# Fitting an antibody to a YahF/FdrA-like protein

The target is a YahF/FdrA-like protein from Enterobacteriaceae, possibly a single domain of it. Its binding site combines helices with a β-strand and mixes hydrophobic and polar side chains. The binder is an antibody Fv, numbered sequentially along each chain. All structures here are computed, as is every judgment that a substitution strengthens or weakens binding.

Target sequence: MSIRIVVKKNTYFDSVSLMSISTRANKLDGVEQAFVAMATEMNKGVLKNLGLLTPELEEAKSGDLMIVIKGASEAANDQTLVAIEDLFTHKEQGGSMKRAMPRLPVRRSMFLTATWR

Starting design: VH: EVQLQQPGPVLVKPGASVRMSCKASGYTFTDYLMNWVKQSHGKSLEWIGIIDPGDGETKYNQKFKGKATLTVDTSSSTAYMELNSLTSEDSAVYYCTRNDDNAFGGVVFEYWGQGTSVTVSS VL: DVVLTQTPLSLPVNIGDQASISCKSTKSLLFMFGLNLLDWYLQKPGQSPQLLIYLNLLRLSGVPDRFSGSGSGTDFTLKISRVEAEDLGVYYCFQSREPPTFGSGTKLEIK

Predicted structure:
Amino acid sequence: MSIRIVVKKNTYFDSVSLMSISTRANKLDGVEQAFVAMATEMNKGVLKNLGLLTPELEEAKSGDLMIVIKGASEAANDQTLVAIEDLFTHKEQGGSMKRAMPRLPVRRSMFLTATWR
Amino acid sequence: EVQLQQPGPVLVKPGASVRMSCKASGYTFTDYLMNWVKQSHGKSLEWIGIIDPGDGETKYNQKFKGKATLTVDTSSSTAYMELNSLTSEDSAVYYCTRNDDNAFGGVVFEYWGQGTSVTVSS
Amino acid sequence: DVVLTQTPLSLPVNIGDQASISCKSTKSLLFMFGLNLLDWYLQKPGQSPQLLIYLNLLRLSGVPDRFSGSGSGTDFTLKISRVEAEDLGVYYCFQSREPPTFGSGTKLEIK
């Protein structure tokens, strides 16, 4: 088993959207567990309960997005990450979404982070 | 620190309306949904509804549709609930509580106002 | 709507006792990763409810480790390993599926 961790700084998605993405990701071939959530204290508590909380994840700020994949191999995790990124870009299916407003970081980097509309 | 300030007790007559406030501080008001909860004396808690301060969109418990109206004033970071056509059944403590995100789209109430006691008496 | 039924309605204890509070749901609250969409709140006398445990297993920061949740699906238990005076009040379970609903309440009180 191999673990892949990605922290996307200043990248907000609402919890309903992230629940949908996490649910779909956990059904992918080669995935034992996939967790996609904002880096809130409560969500870090979930990762700790699952044995997936690392020092890198502990340092994430509440406005950061966490992607954590426990999969069959590094190659399987690479494919799962691509599929998760595709789910972000295809999130605009016809469902209604509470607080689906993306937050764009302003300040330090001057670059737009990934946004979801 | 996150605070939700609610007014003290109010006494109202049957048939009247009452509007109560919930002034938020210590966070960005439009980033979190606001919920309202009723607690009748000696009874459990009932969820009334939720409002998105960003656009004013609401969702109500079916039991409270037509009874409660939720609004916000973003310039003052204040949520409001109005109860109409008051009866003795409306006598309760009413809480505002901030909707905190969790990983699973659930509603979690970490921060509560101190509650407004409404007494409806003839 | 999901109904949460708590037992007992009143639980008299001595300081230092272990306490157990049951919450039963009319529908399964099981979700991903073996976690359940069920939370526990304490309302101390004269206070607003305060969150203790979320997803039935996870303590909110600052909640003592003498509080623990167990169970899954429709049957849940909150345990307090050694009751202290600050633990007294009414305990509510809460489920967050739409519409959100609270349990019937269990009053923890001194004998």
């Amino acid at each position: 088993m191999s673990i892949r961790i990605v922290v996307k700084k200043n990248t907000y998605f609402d919890s309903v959207s992230l629940m949908s993405i996490s649910t779909r990701a956990n059904k992918l071939d080669g995935v034992e567990q996939a967790f996609v959530a904002m880096a809130t204290e409560m969500n870090k508590g979930v990762l700790k309960n699952l044995g997936l909380l690392t020092p890198e994840l502990e340092e994430a700020k509440s406005g950061d997005l966490m992607i954590v994949i426990k999969g069959a191999s590094e190659a399987a995790n690479d494919q799962t990450l691509v599929a998760i990124e595709d789910l972000f870009t295809h999130k605009e299916q016809g469902g209604s979404m509470k607080r689906a407003m993306p937050r764009l970081p302003v300040r330090r980097s001057m670059f737009l982070t990934a946004t979801w509309r | 620190e996150v605070q939700l300030q609610q007014p003290g007790p109010v006494l109202v007559k049957p048939g009247a309306s009452v509007r109560m406030s919930c002034k938020a501080s210590g966070y960005t008001f439009t980033d979190y949904l606001m919920n309202w909860v009723k607690q009748s004396h000696g009874k459990s808690l009932e969820w009334i509804g939720i409002i998105d301060p960003g656009d004013g969109e609401t969702k109500y418990n079916q039991k409270f549709k037509g009874k409660a109206t939720l609004t916000v004033d973003t310039s003052s970071s204040t949520a409001y609930m109005e109860l109409n056509s008051l009866t003795s059944e409306d006598s309760a403590v009413y809480y505002c509580t901030r909707n905190d995100d969790n990983a699973f789209g659930g509603v979690v109430f970490e921060y509560w106002g101190q509650g407004t006691s409404v007494t409806v008496s003839s | 709507d999901v109904v949460l039924t708590q037992t007992p309605l009143s639980l008299p204890v001595n300081i230092g006792d272990q306490a157990s509070i049951s919450c039963k749901s009319t529908k399964s609250l099981l979700f991903m990763f073996g976690l359940n969409l069920l939370d526990w709140y304490l309302q101390k006398p004269g206070q607003s409810p305060q969150l203790l445990i979320y997803l039935n297993l996870l303590r909110l920061s600052g909640v003592p480790d003498r509080f623990s949740g167990s169970g899954s699906g429709t049957d849940f238990t909150l345990k307090i390993s050694r009751v202290e005076a600050e633990d007294l009040g009414v305990y509510y379970c809460f489920q967050s599926r739409e519409p959100p609903t609270f349990g019937s309440g269990t009053k923890l009180e001194i004998k």

At the outset, heavy-chain CDR-H3 meets target Ser15, Phe35, Met42, Asn43 and Val46. Light-chain CDR-L1 reaches from target Met19 to Leu50, while CDR-L2 lies against target Val46 and Asn49. Each step modifies the current lead, the best design so far.

## The helix around target Val46

Step 1 makes heavy-chain L33D and light-chain L58R, and predicted binding is worse than that of the starting design. Heavy-chain Leu33 has no stable contact, whereas light-chain Leu58 rests against target Val46 and Asn49. The variant cannot be placed reliably on the target, so contacts offer no explanation.

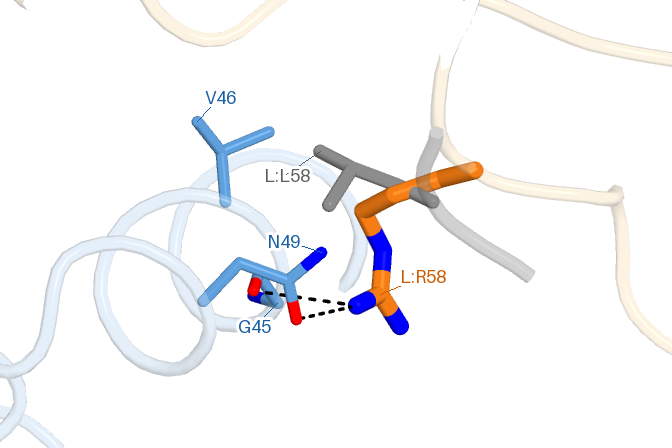
Light-chain L58R near target Gly45, Val46 and Asn49, with the old side chain gray, the new one orange and target residues blue. Dashes in these pictures mark polar contacts in a single prediction; only those that persist from model to model count as bonds in the text.

In step 2, the variant with heavy-chain D100E and light-chain L58V is predicted to bind more strongly than the starting design. Glu100, one methylene longer than aspartate, reaches target Met42. Val58 keeps leucine's partners and adds target Gly45, perhaps because a compact side chain can sit closer to the helix. The binder repositions, bringing light-chain Leu35 against target Val46. Both substitutions carry forward.

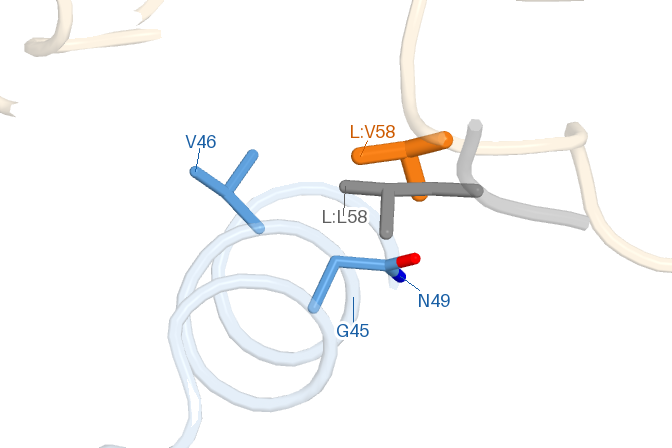
Light-chain L58V beside target Gly45, Val46 and Asn49.

## The strand around target Phe35

Given heavy-chain N102H/F104Y in step 3, the variant is expected to fall short of the current lead. His102, like asparagine, only grazes the target. Tyr104 keeps target Phe35 but loses Val46, and light-chain Phe33 loses its own contact with target Phe35. The added hydroxyl may disturb this hydrophobic cluster.

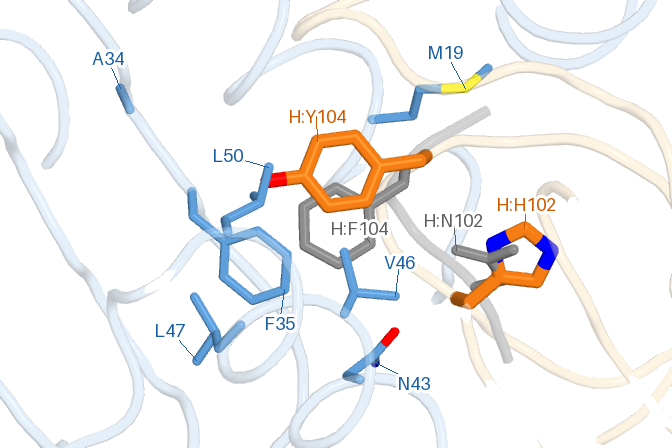
Heavy-chain N102H/F104Y near target Phe35, Asn43 and Val46.

Step 4 combines heavy-chain G105A with light-chain F33Y/L57T, and modelled binding is better than that of the current lead. Tyr33 retains phenylalanine's contacts with target Gln33, Ala34, Phe35 and Leu50, adding hydrogen bonds to target Asn26 and the Ala34 backbone. Thr57 replaces leucine's simple contact with target Asn49 with two hydrogen bonds, one through its backbone. Ala105 makes no lasting contact. The new polar pairings plausibly explain the gain, though none is tested alone. All three substitutions stay.

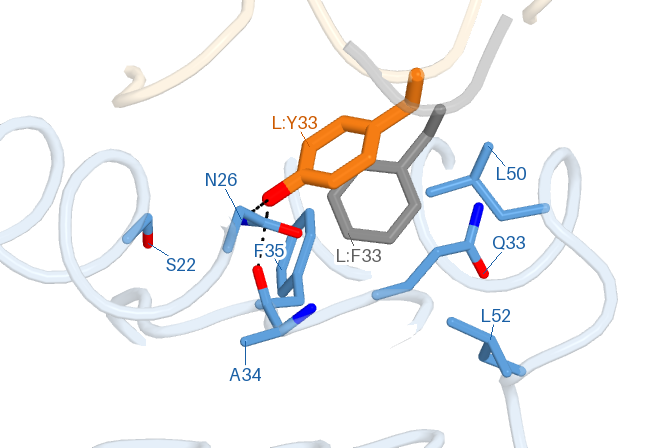
Light-chain F33Y among target Asn26, Ala34, Phe35 and Leu50.

In step 5, the heavy-chain N102D/F104Y variant is predicted to show weaker binding than the current lead. Asp102 settles against target Asn43, and Tyr104 gains hydrogen bonds to target Ser22 and the Val36 backbone. However, the binder moves, and light-chain Tyr54 and Thr57 each lose a hydrogen bond, to target Met42 and Asn49 respectively. Local gains can apparently be outweighed elsewhere.

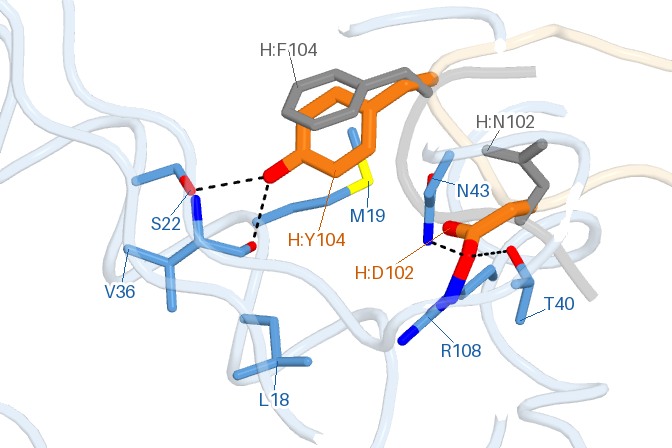
Heavy-chain N102D/F104Y near target Ser22, Val36 and Asn43.

## Around target Met42 and Asn49

Given light-chain V58Y/P99S in step 6, the variant is expected to fall far short of the current lead. Tyr58 hydrogen-bonds to target Asn49 but gives up Gly45, and light-chain Thr57 loses both its hydrogen bonds. The bulky ring may displace the loop. Ser99 merely brushes target Trp116.

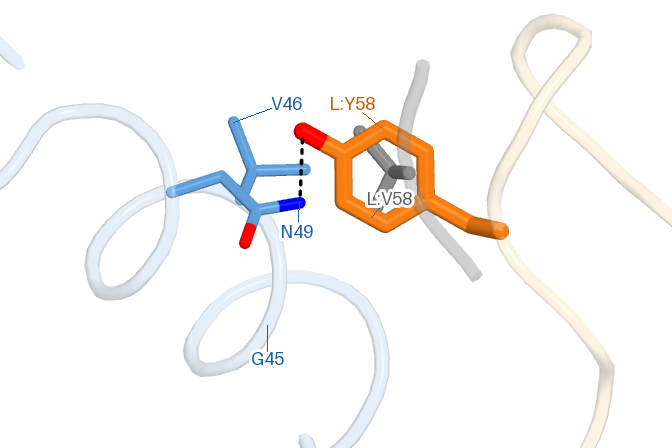
Light-chain V58Y beside target Gly45, Val46 and Asn49.

Step 7 makes heavy-chain K59D and light-chain Y54L, and predicted binding is much worse than that of the current lead. Position 59 has no stable contact with either charge. Leu54 still touches target Met42 but, lacking a hydroxyl, cannot keep tyrosine's hydrogen bond to its backbone. Light-chain Thr57 also loses its backbone bond.

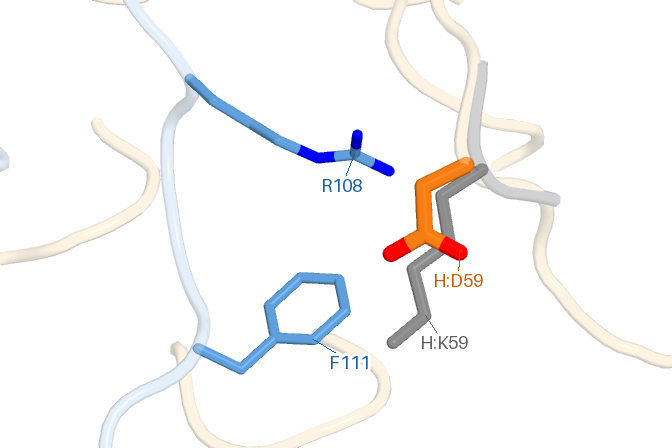
Heavy-chain K59D near target Arg108 and Phe111, with the old binder overlaid on the new pose.

In step 8, the variant with heavy-chain N102F and light-chain T57I is computed to bind more weakly than the current lead. Phe102 gains hydrophobic contact with target Met42 and Val46. Ile57 is β-branched like threonine but nonpolar, and both hydrogen bonds to target Asn49 disappear, a likely cost.

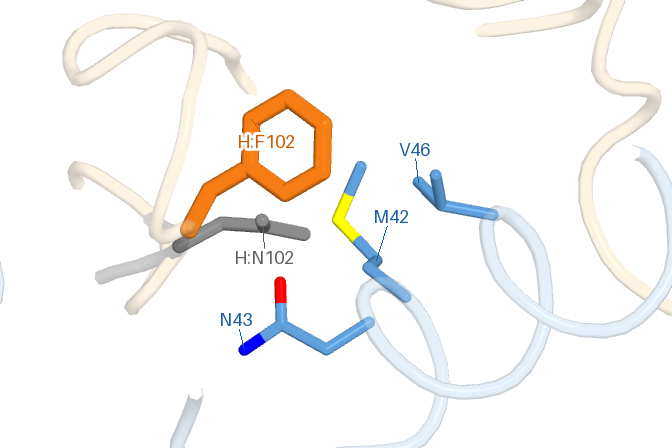
Heavy-chain N102F beside target Met42, Asn43 and Val46.

## CDR-H3 and its surroundings

Given heavy-chain A103R and light-chain L55Y in step 9, the variant is expected to trail the current lead by a wide margin. Arg103 brings a charge but only skims target Ser15 and Asn43. Tyr55 meets target Val46 more fully than leucine does, yet the binder moves and light-chain Thr57 again loses its backbone bond.

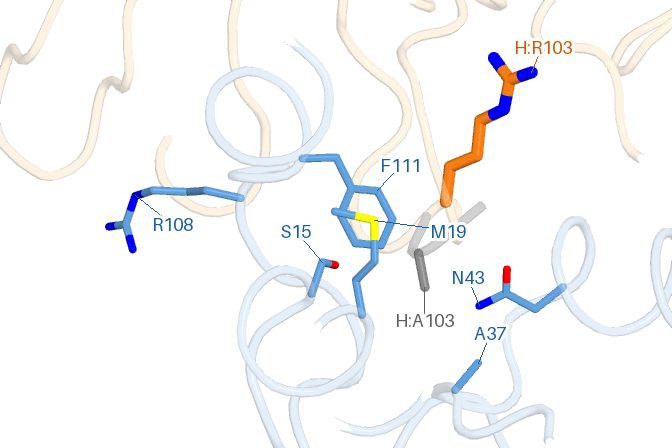
Heavy-chain A103R near target Ser15, Asn43 and Arg108.

Step 10 pairs heavy-chain F104L with light-chain Y54I, and modelled binding is worse than that of the current lead. Leu104 trades target Met19 for Ala37, Asn43, Val46 and Leu47, while keeping Phe35. Ile54, like leucine before it, forfeits the hydrogen bond to the target Met42 backbone, which the broader packing apparently does not repay.

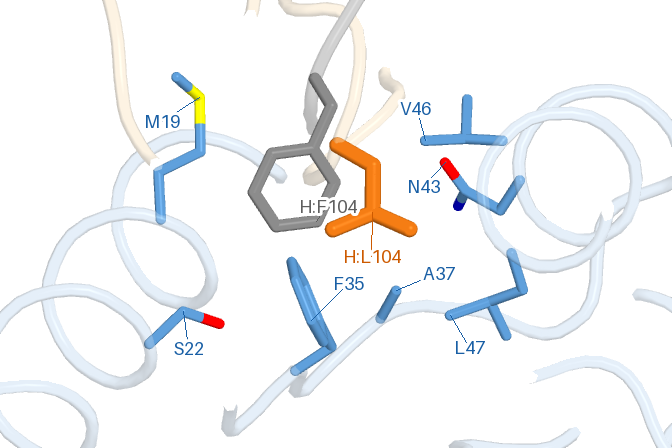
Heavy-chain F104L among target Phe35, Ala37, Asn43, Val46 and Leu47.

In step 11, the variant with heavy-chain I50S and light-chain P99S/P100K is predicted to show far weaker binding than the current lead. None of these positions holds the target before or after, so contacts do not explain the result. Removing two prolines may loosen CDR-L3.

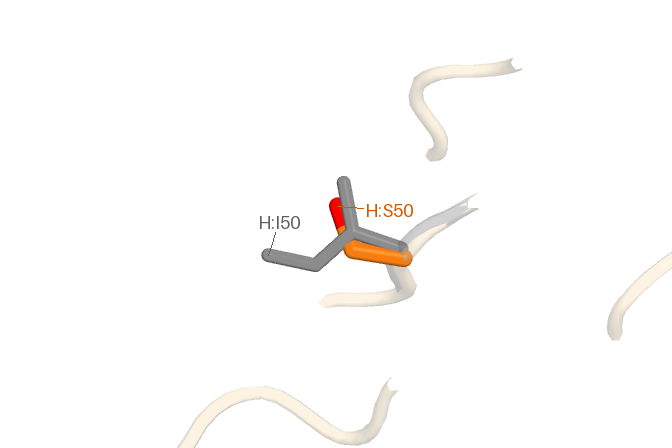
Heavy-chain I50S, with the old binder overlaid on the new pose and no target residue near enough to draw.

Given heavy-chain D101H and light-chain T57S in step 12, the variant is expected to fall short of the current lead. His101 remains peripheral, near target Ser15 and Thr40. Ser57 preserves both bonds to target Asn49, so keeping them does not suffice. Light-chain Tyr33 loses target Leu50 as the binder moves, but the cause of the decline is unclear.

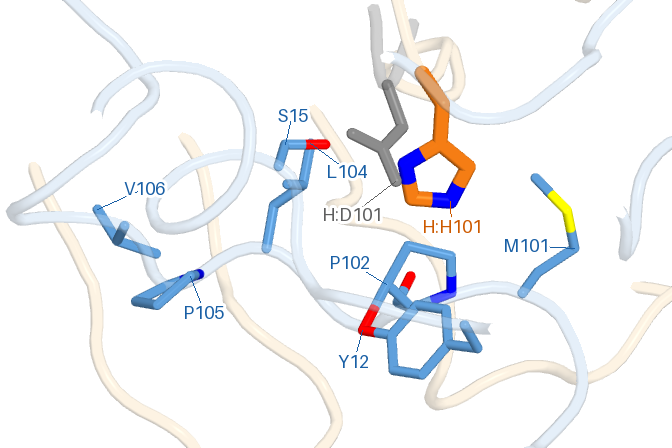
Heavy-chain D101H near target Tyr12 and Ser15.

Step 13 makes heavy-chain L33D/A103M, and predicted binding is better than that of the current lead. Where alanine only skims the surface, Met103 lies against target Phe35 and Asn43 and forms a backbone hydrogen bond to the latter. A flexible, uncharged side chain seems to suit this spot. Heavy-chain Phe104 relinquishes target Phe35, while heavy-chain Ala105 gains target Val16 and Met19. Asp33 just grazes target Met110. Both substitutions are kept, which casts suspicion on light-chain Arg58 in step 1, although the background differs.

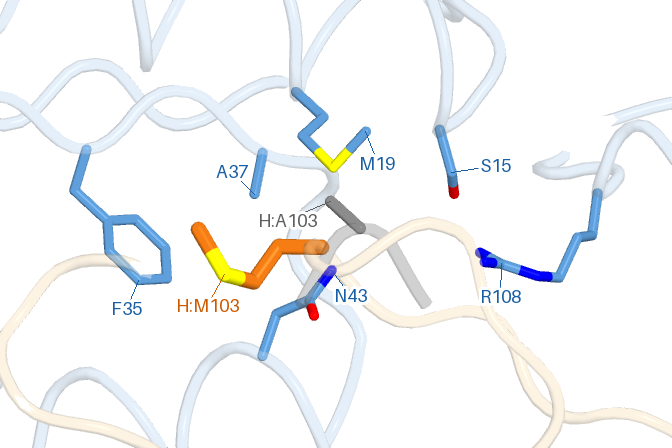
Heavy-chain A103M near target Met19, Phe35 and Asn43.

In step 14, the variant with heavy-chain V108I and light-chain R97Y is predicted to bind more weakly than the current lead. Ile108 touches target Met42 just as valine does, and Tyr97 loses arginine's faint contact with target Thr115. In the altered pose, heavy-chain Ala105 loses target Met19 and light-chain Val58 loses target Val46, which may explain the decline.

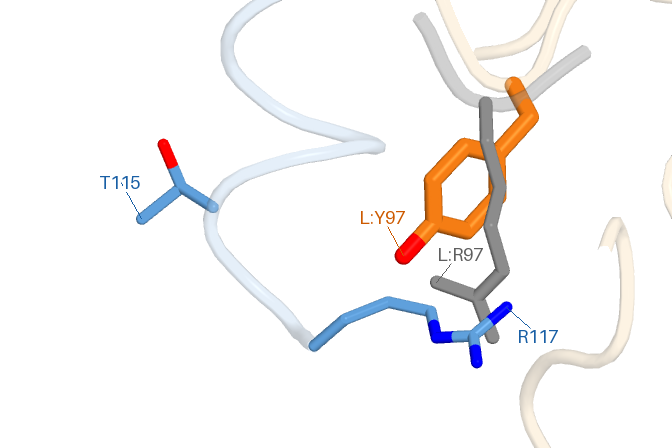
Light-chain R97Y near target Thr115 and Arg117.

## The whole interface

The best design comes from step 13, with heavy-chain L33D/D100E/A103M/G105A and light-chain F33Y/L57T/L58V. It is predicted to bind far better than the starting design, and its modelled interface is confident.

Final design: VH: EVQLQQPGPVLVKPGASVRMSCKASGYTFTDYDMNWVKQSHGKSLEWIGIIDPGDGETKYNQKFKGKATLTVDTSSSTAYMELNSLTSEDSAVYYCTRNEDNMFAGVVFEYWGQGTSVTVSS VL: DVVLTQTPLSLPVNIGDQASISCKSTKSLLFMYGLNLLDWYLQKPGQSPQLLIYLNTVRLSGVPDRFSGSGSGTDFTLKISRVEAEDLGVYYCFQSREPPTFGSGTKLEIK

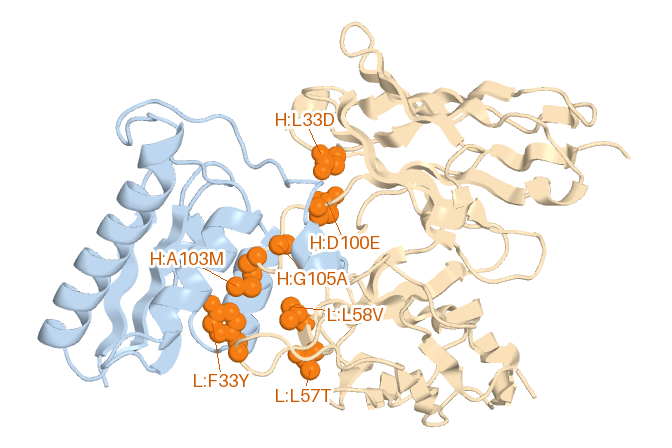
The final complex, with the target pale blue, the binder pale orange and side chains that differ from the start as orange spheres.

The predictions favor hydrophobic packing held in place by hydrogen bonds. In the light chain, that means tyrosine at 33 for target Asn26, Ala34 and Phe35, tyrosine at 54 for the target Met42 backbone, threonine at 57 for target Asn49, and compact valine at 58 against the helix. In the heavy chain, Met103 covers target Phe35 and Asn43, Glu100 and Val108 meet target Met42, and Asp52 forms a salt bridge with target Arg107. Heavy-chain Ala105 and light-chain Phe31 share target Met19.

Although no substitution is tested alone, the predictions argue against large residues at light-chain 58, aliphatic ones at light-chain 54 or 57, and replacing the CDR-L3 prolines. They also disfavor heavy-chain Arg103 and Tyr104, and new contacts gained at the expense of the hydrogen bonds to target Met42 and Asn49.